# Fitting a nanobody to an acidic patch and a neighboring helix

How does one small protein grip two different kinds of surface at once? On the DUF2283 domain-containing protein from Synechocystis, carboxylates crowd a stretch of strands and loops, while a nearby helix offers a mixture of greasy side chains, polar groups and backbone. Pulling water away from a charge is costly, so a binder has to replace those interactions while also fitting the helix.

The target sequence: MNNIEYDPEVDSAYFRVADQPGIDSEEITDGIIVDYDQDDNVVAIELLGVQTINPNDFQKLESLIPQSALAQLQEWLPKLAIAISC

The starting binder, a nanobody of 124 residues: QVQLVESGGGLVQAGDSLRLACAASGITFSLHVMGWFRQAPGKEREYIARIVVSDGFTYYADSVKGRYTISRDNAKNTAYLQMNSLKPEDTANYYCAANTELGIPRRASKYDYWGQGTQVTVSS

A model of the two together, with the target as the first chain:
């Protein structure tokens, strides 16, 4: 199972895509950082300012991560927004 | 088969701008990603930027982020690299690369098609 960890004090999230340790990062757009292993495989996604991220920016992940992982992340985001509005 | 031809290199001074072009020909309807790499003497080929053909999304190496812009003219099957605020450290042979397989790799070894390279020299 992929893991999503959210820190509400700084509004950041970490989504683990694979078990290998990350050694390199790429900020693909403001607030979305992709972590890579030594073979250039994506291992994690870091979200900075989750509630301010433009949802269309997640489309840039489509070519980088498996569709199942992208779908899991996109399913998670609306649940966060609903919980906060209360 | 895809053939790539770079142009626009030359000798410029620090602080100048330069625009490189990479014209793709052949069976170009299957292109998925185009990218730019550079190689300075004695160094490994360095990833610079890449653009996804179908949606136009762009990605940049940290070393050039904010100074370089990759773009593409779909009608001409041509990718461009706009390089601003050039530094002597940007001196290198610049290569265009492309792939038809899915994925948008940062590693040069993952690209199937390459241009001949165009030299950019930035003097102080």
């Amino acid at each position: 199972m992929n893991n999503i960890e959210y820190d509400p004090e700084v509004d950041s999230a970490y989504f683990r895509v694979a078990d290998q340790p990350g050694i390199d990062s790429e900020e693909i757009t403001d607030g979305i950082i992709v972590d890579y292993d030594q073979d250039d495989n994506v291992v994690a996604i870091e979200l900075l300012g989750v509630q301010t991220i433009n949802p269309n920016d997640f489309q840039k992940l489509e070519s980088l991560i498996p569709q199942s992982a992208l779908a899991q992340l996109q399913e998670w985001l609306p649940k966060l927004a609903i919980a906060i509005s209360c | 088969q895809v053939q790539l031809v770079e142009s626009g290199g030359g000798l410029v001074q620090a602080g100048d701008s330069l625009r490189l072009a990479c014209a793709a020909s052949g069976i170009t309807f299957s292109l998925h990603v185009m990218g730019w790499f550079r190689q300075a003497p004695g160094k490994e080929r360095e990833y610079i930027a890449r653009i996804v053909v179908s949606d136009g999304f762009t990605y940049y190496a940290d070393s050039v982020k904010g100074r370089y812009t990759i773009s593409r003219d779909n009608a001409k099957n041509t990718a461009y690299l706009q390089m601003n605020s050039l530094k002597p450290e940007d001196t290198a042979n610049y290569y265009c690369a492309a792939n038809t397989e899915l994925g948008i790799p940062r590693r040069a070894s993952k690209y199937d098609y390459w241009g001949q390279g165009t030299q950019v020299t930035v003097s102080s």

All structures and binding effects here were computed, and none was measured. Residues are numbered sequentially along each chain, without an antibody numbering scheme.

At the start, the binder's R50 in CDR2 formed a salt bridge with target E26, while R106 in CDR3 paired with target D24 and D40. Binder F57 and Y59 lay against the helix around target K60, and binder I104 rested on target S63 and L64. Each variant was made from the best design so far, which we will call the reference, and compared with it. Every change named below is in the binder.

## 1. F29D and D55S

Together, F29D and D55S were predicted to strengthen binding. Neither position, 29 in CDR1 or 55 in CDR2, had a lasting contact with the target before or after, so the contacts did not explain the gain. This variant became the reference.

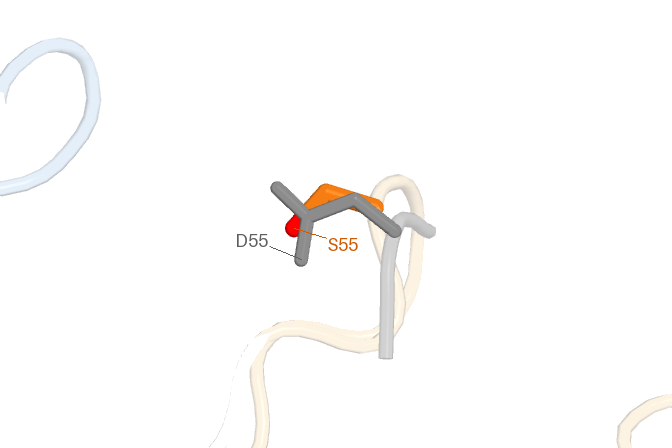
D55S, with no target residue near enough to draw; throughout the close-ups, old side chains are gray, new ones orange and target residues blue. These views use one predicted model apiece and draw its polar contacts as dashes; the text counts only contacts that most of the models share.

## 2. V52I and R106K

The pairing of V52I with R106K was predicted to weaken binding sharply, and no reliable bound structure emerged. In the reference, V52 in CDR2 only grazed target S63, whereas R106 bridged target D24 and D40 and leaned on Y36. Lysine keeps the charge but lacks arginine's broad, flat tip, and isoleucine adds a carbon. Either could have upset the fit, and both were dropped.

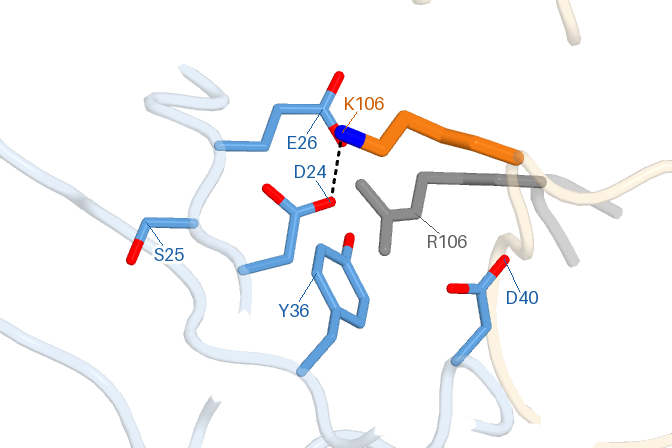
R106K beside target D24, E26, Y36 and D40.

## 3. E101I, L102D and I104G

Three CDR3 changes, E101I, L102D and I104G, were predicted to strengthen binding greatly. Position 101 stayed out of contact. L102 had made no lasting contact either, but D102 settled against target P66 and hydrogen bonded to the backbone of Q67. G104 traded isoleucine's contact with target S63 and L64 for a backbone-to-backbone hydrogen bond with L64.

CDR2 gained too: S55 now hydrogen bonded to target S63, and F57 reached target N56 and S63. Perhaps losing a bulky side chain let the loop draw closer, while aspartate found an available backbone NH. The credit could not be divided, and all three changes were carried forward.

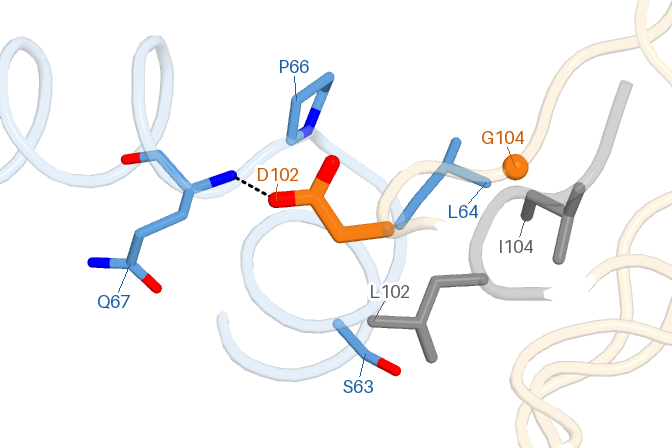
I104G and L102D with target S63, L64, P66 and Q67.

## 4. V52I, T58E and G104K

For V52I, T58E and G104K, the prediction was much weaker binding. I52 still only brushed target S63, and E58 kept the backbone hydrogen bond to target K60. K104 touched target S63 and L64 and bonded to the S63 backbone, but glycine's bond to L64 was gone.

Although binder R107 gained a salt bridge with target D40, the binder lost its contacts from S55 to S63, F57 to N56 and D102 to P66. A side chain at 104 may have disturbed the close fit, though V52I had now appeared in two poor variants. The reference stayed.

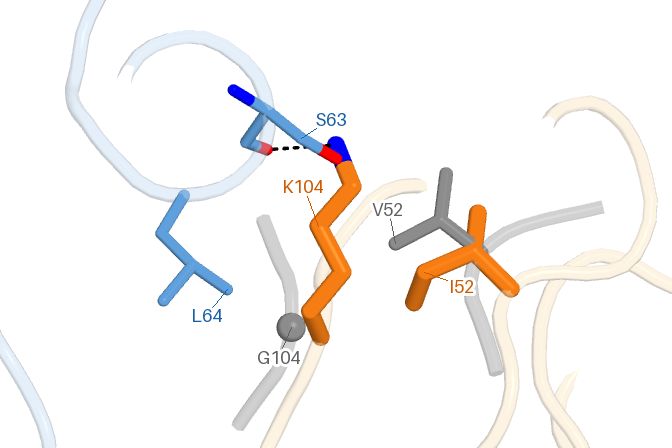
G104K and V52I near target S63 and L64.

## 5. T58A, N99T and R107S

Combining T58A, N99T and R107S was predicted to strengthen binding. A58 kept the hydrogen bond to target K60, which used the binder's backbone and needed no threonine. Position 99 in CDR3 remained out of contact. S107 gave up arginine's contacts with target Q38 and D39 but held D40, partly through its backbone.

Elsewhere, binder R106 no longer lay against target D40, though its salt bridges survived. Binder K110 gained hydrogen bonds to target N41 and the D40 backbone, and R50 gained one to target Y36. The smaller serine may have made room for K110, but it was not tested alone. This became the new reference.

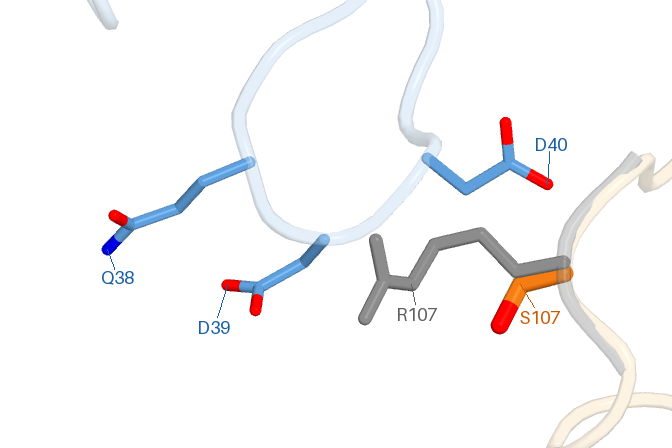
R107S alongside target Q38, D39 and D40.

## 6. A58E, D102V and R106S

With A58E, D102V and R106S, binding was predicted to weaken severely, and the complex could not be modelled with confidence. Serine has neither the charge nor the reach that R106 used at target D24 and D40. Valine cannot make a side-chain hydrogen bond to replace D102's link to target Q67. Those losses seemed likelier causes than the change at 58, whose contact ran through backbone. Nothing was kept.

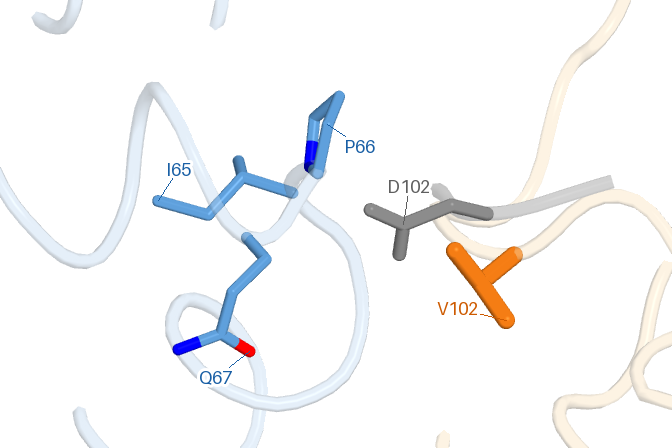
D102V near target I65, P66 and Q67, with the variant laid onto the reference pose.

## 7. H32L, A58T and D102A

H32L, A58T and D102A were together predicted to weaken binding by a wide margin. Position 32 in CDR1 stayed clear of the target, and T58 retained the backbone bond to target K60. A102, however, lost hold of target P66 and Q67. Binder S107 gained a hydrogen bond to target D40, but the links from R50 to Y36, S55 to S63 and F57 to N56 disappeared. This suggested that D102 helped seat the wider interface, and the reference was retained.

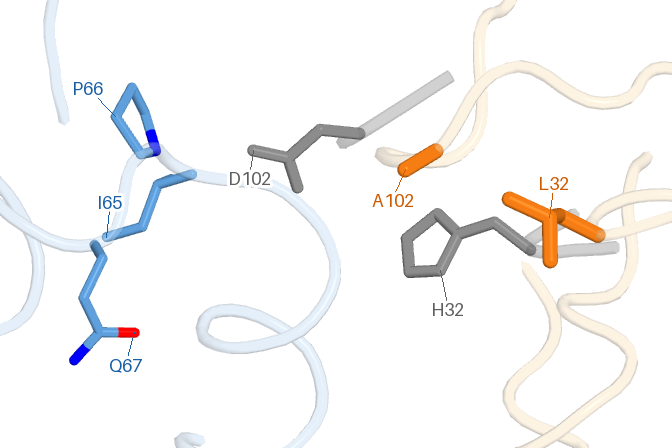
D102A and H32L, with target I65, P66 and Q67.

## 8. R50N, G103S and P105L

A large weakening of binding was predicted for R50N, G103S and P105L, which gave no dependable docked structure. R50 had engaged target E26 and Y36, and asparagine is both shorter and neutral. G103 had only skimmed target L64 through P66, and P105 target D40, but glycine and proline often shape a loop. Lost charge or altered CDR3 geometry could have been responsible, and the variant was set aside.

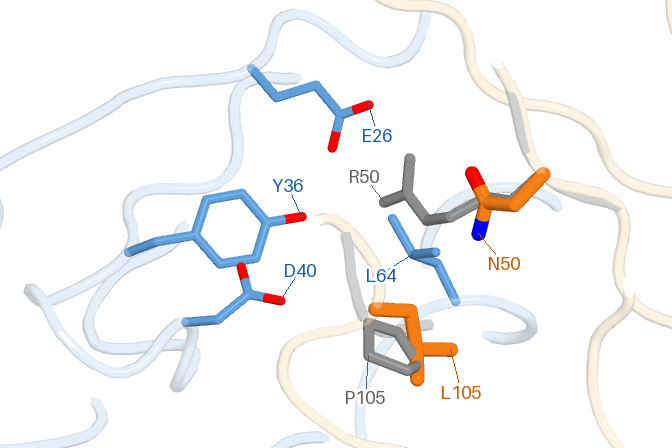
R50N and P105L with target E26, Y36, D40 and L64, the variant superimposed on the reference pose.

## 9. R50W and R106Y

Introducing R50W and R106Y was predicted to weaken binding heavily, leaving the binder's placement uncertain. The arginines had paired with target D24, E26 and D40. Aromatic rings offer surface and can donate hydrogen bonds, but they carry no positive charge. The acidic patch was probably left without suitable partners, and the arginines stayed.

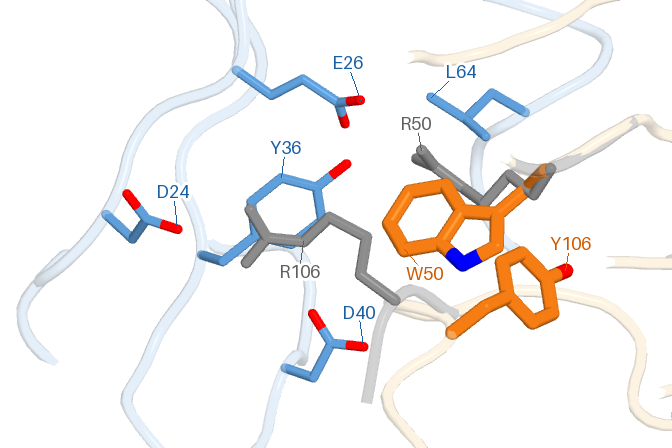
R106Y and R50W, overlaid on the reference pose, among target D24, E26, Y36, D40 and L64.

## 10. S55A, D102R and G103R

The variant carrying S55A, D102R and G103R was predicted to bind far more weakly. Without a hydroxyl, A55 lost the hydrogen bond to target S63. R102 touched target Q67 but bonded to the backbone of E62 instead, and R103 made only glancing contact with L64 through P66. Binder V52 gained contact with target S63, while F57 lost N56 and S63, and R50 lost Y36. Positive charge apparently offered little here, away from the acidic patch. The reference held.

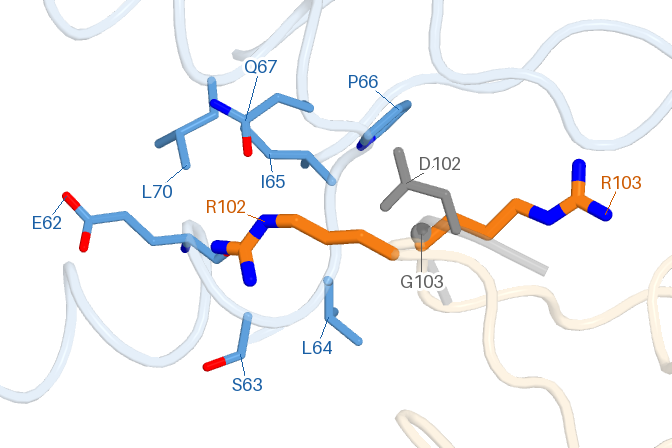
D102R and G103R along target E62 through Q67, with L70 also drawn.

## 11. F57I, D102K and S107H

Predicted binding weakened substantially with F57I, D102K and S107H. Phenylalanine had covered target N56, Q59, K60 and S63, whereas isoleucine reached only K60. K102 found no lasting partner, and H107 preserved serine's contacts with target D40. The hydrogen bonds from binder A58 to K60, G104 to L64 and K110 to the D40 backbone all vanished. A flat ring probably suited the helix better than a branched chain, although the loss of D102 clouded the comparison. These changes were discarded.

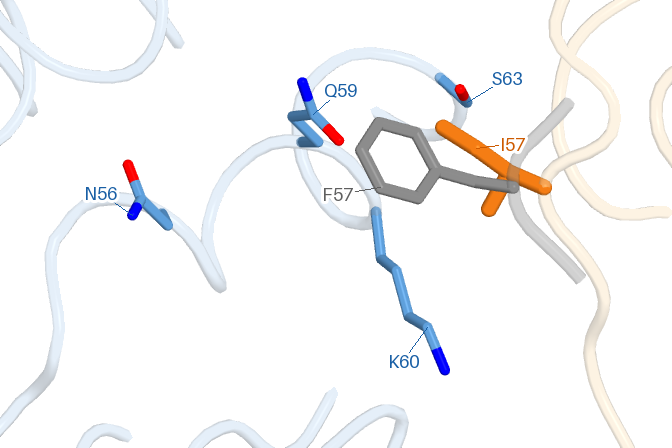
F57I facing target N56, Q59, K60 and S63.

## 12. F57M, Y59L and G103L

Making F57M, Y59L and G103L was predicted to weaken binding drastically, with no trustworthy binding arrangement. Y59 had rested on target I28, K60 and L64 and hydrogen bonded to the K60 backbone. Methionine and leucine kept CDR2 greasy but removed both rings and the tyrosine hydroxyl. Shape may have mattered as much as hydrophobicity, or L103 may have crowded CDR3. The reference was unchanged.

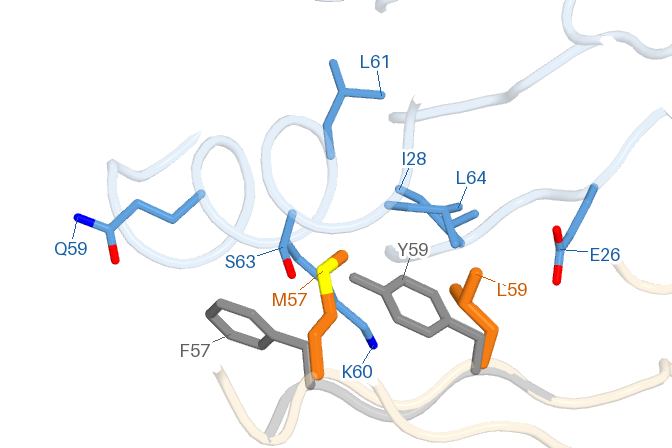
F57M and Y59L near target I28, Q59, K60, S63 and L64, with the variant placed on the reference pose.

## 13. A58E, R106K and S107K

A58E, R106K and S107K were predicted to leave binding about the same. E58 kept the backbone bond to target K60, and K106 reproduced arginine's contacts, including the salt bridges to target D24 and D40. K107 spread across target Q38, D39 and D40, while binder K110 lost its bonds to D40 and N41, perhaps an even trade.

Lysine could therefore serve at 106 in this setting, which shifted suspicion in variant 2 toward V52I without settling the matter. The reference stayed.

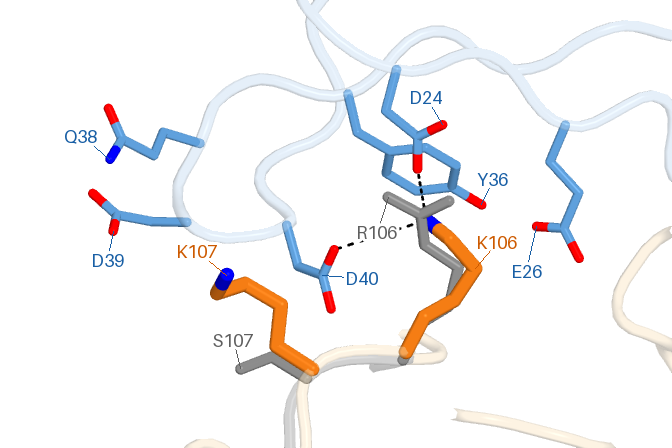
R106K and S107K with target D24, E26, Y36 and Q38 through D40.

## 14. D102H and G104R

Little change in binding was predicted for D102H with G104R, although the binder adopted a different pose. H102 lay along target S63 through P66 and bonded to the backbone of I65 instead of Q67. R104 left target L64 for the acidic patch, forming salt bridges with D24, E26 and D40 and touching Y36. A long side chain at 104 was thus tolerated in another arrangement, apparently by taking on a different job. Neither change was adopted.

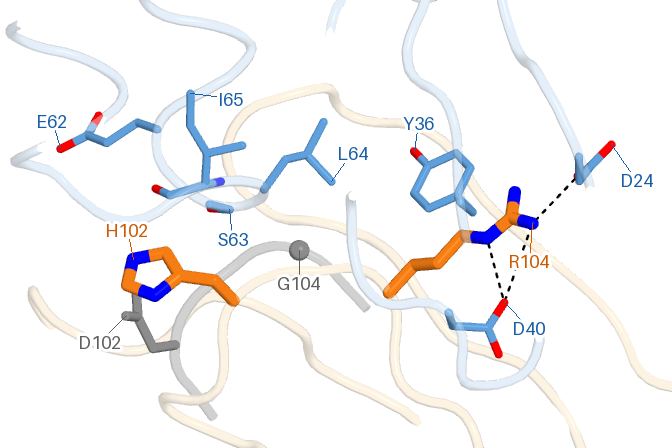
D102H and G104R with target D24, Y36, D40 and E62 through I65.

## 15. D102L, G104L and S107R

The combination of D102L, G104L and S107R was predicted to weaken binding greatly. L102 covered target S63 through P66 but lost the bond to Q67, and L104 touched target L64 without glycine's backbone bond. R107 kept target D40 and bonded to the Q38 backbone. Binder G103 gained a backbone bond to target S63, and R106 lay against D40 again, yet the links from R50 to Y36, S55 to S63 and F57 to N56 broke. The added greasy contact seemed a poor substitute for the polar network, and the reference remained.

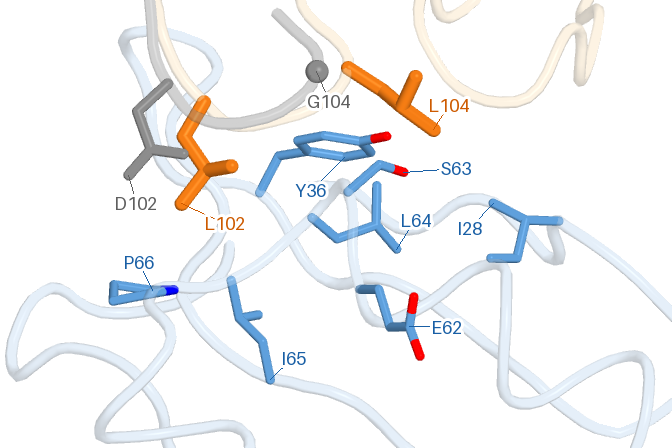
D102L and G104L with target I28, Y36 and E62 through P66.

## 16. S30D, A58T and D102L

S30D, A58T and D102L were predicted to yield much weaker binding. Position 30 in CDR1 never settled on the target, and T58 kept its backbone bond to target K60. L102 made no lasting contact, and binder R50, S55 and F57 lost the same links as in variant 7. Both variants restored T58 and removed D102. The lost aspartate was the more plausible cause, since only that position lost its own contacts. This variant was also dropped.

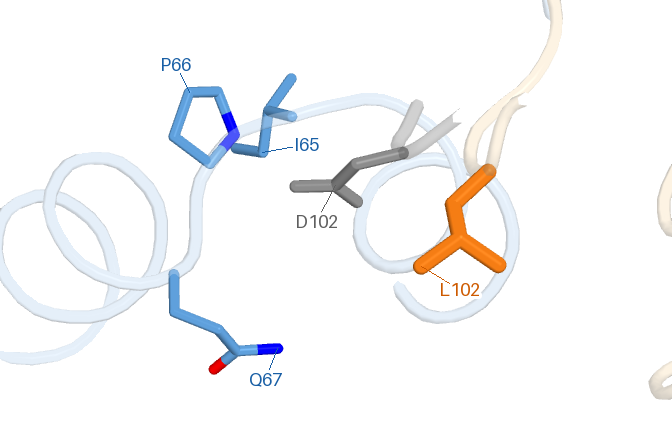
D102L next to target I65, P66 and Q67.

## The best design and what the target asks for

Variant 5 was the best overall, with a confidently modelled interface and much stronger predicted binding than the start. It carried F29D, D55S, T58A, N99T, E101I, L102D, I104G and R107S.

Its sequence: QVQLVESGGGLVQAGDSLRLACAASGITDSLHVMGWFRQAPGKEREYIARIVVSSGFAYYADSVKGRYTISRDNAKNTAYLQMNSLKPEDTANYYCAATTIDGGPRSASKYDYWGQGTQVTVSS

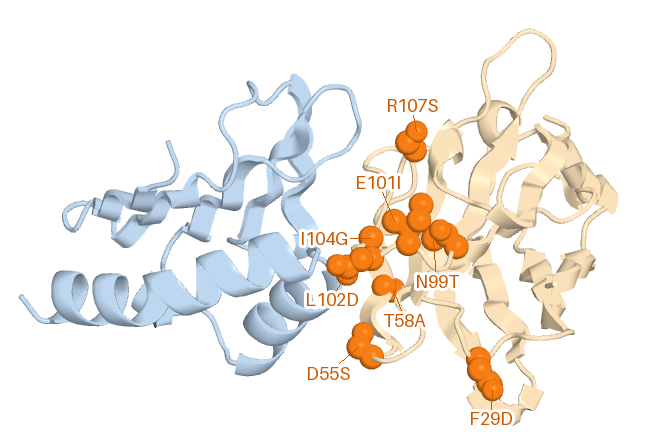
The final complex, with the target pale blue, the binder pale orange and side chains that differ from the start as orange spheres.

Because changes always came in groups, the preferences at single positions remained inferences. At target D24, E26 and D40, the predictions favored long, positive side chains: arginine at binder position 50, and arginine or possibly lysine at 106. Binder S107 and K110 held the neighboring target loop, though lysine at 107 was tolerated. Along the helix, the predictions favored aromatic F57 and Y59, with the hydroxyl of S55 facing target S63. Position 58 bonded through backbone and accepted alanine or glutamate.

Near target L64 through Q67, the favored pose used a small hydrogen-bond acceptor, binder D102, followed by glycines at 103 and 104. Histidine at 102 with arginine at 104 did about as well in a different pose. The predictions argued against neutralizing 50 or 106, removing the CDR2 rings, placing aliphatic residues, lysine or arginine at 102, and enlarging 52 or 103.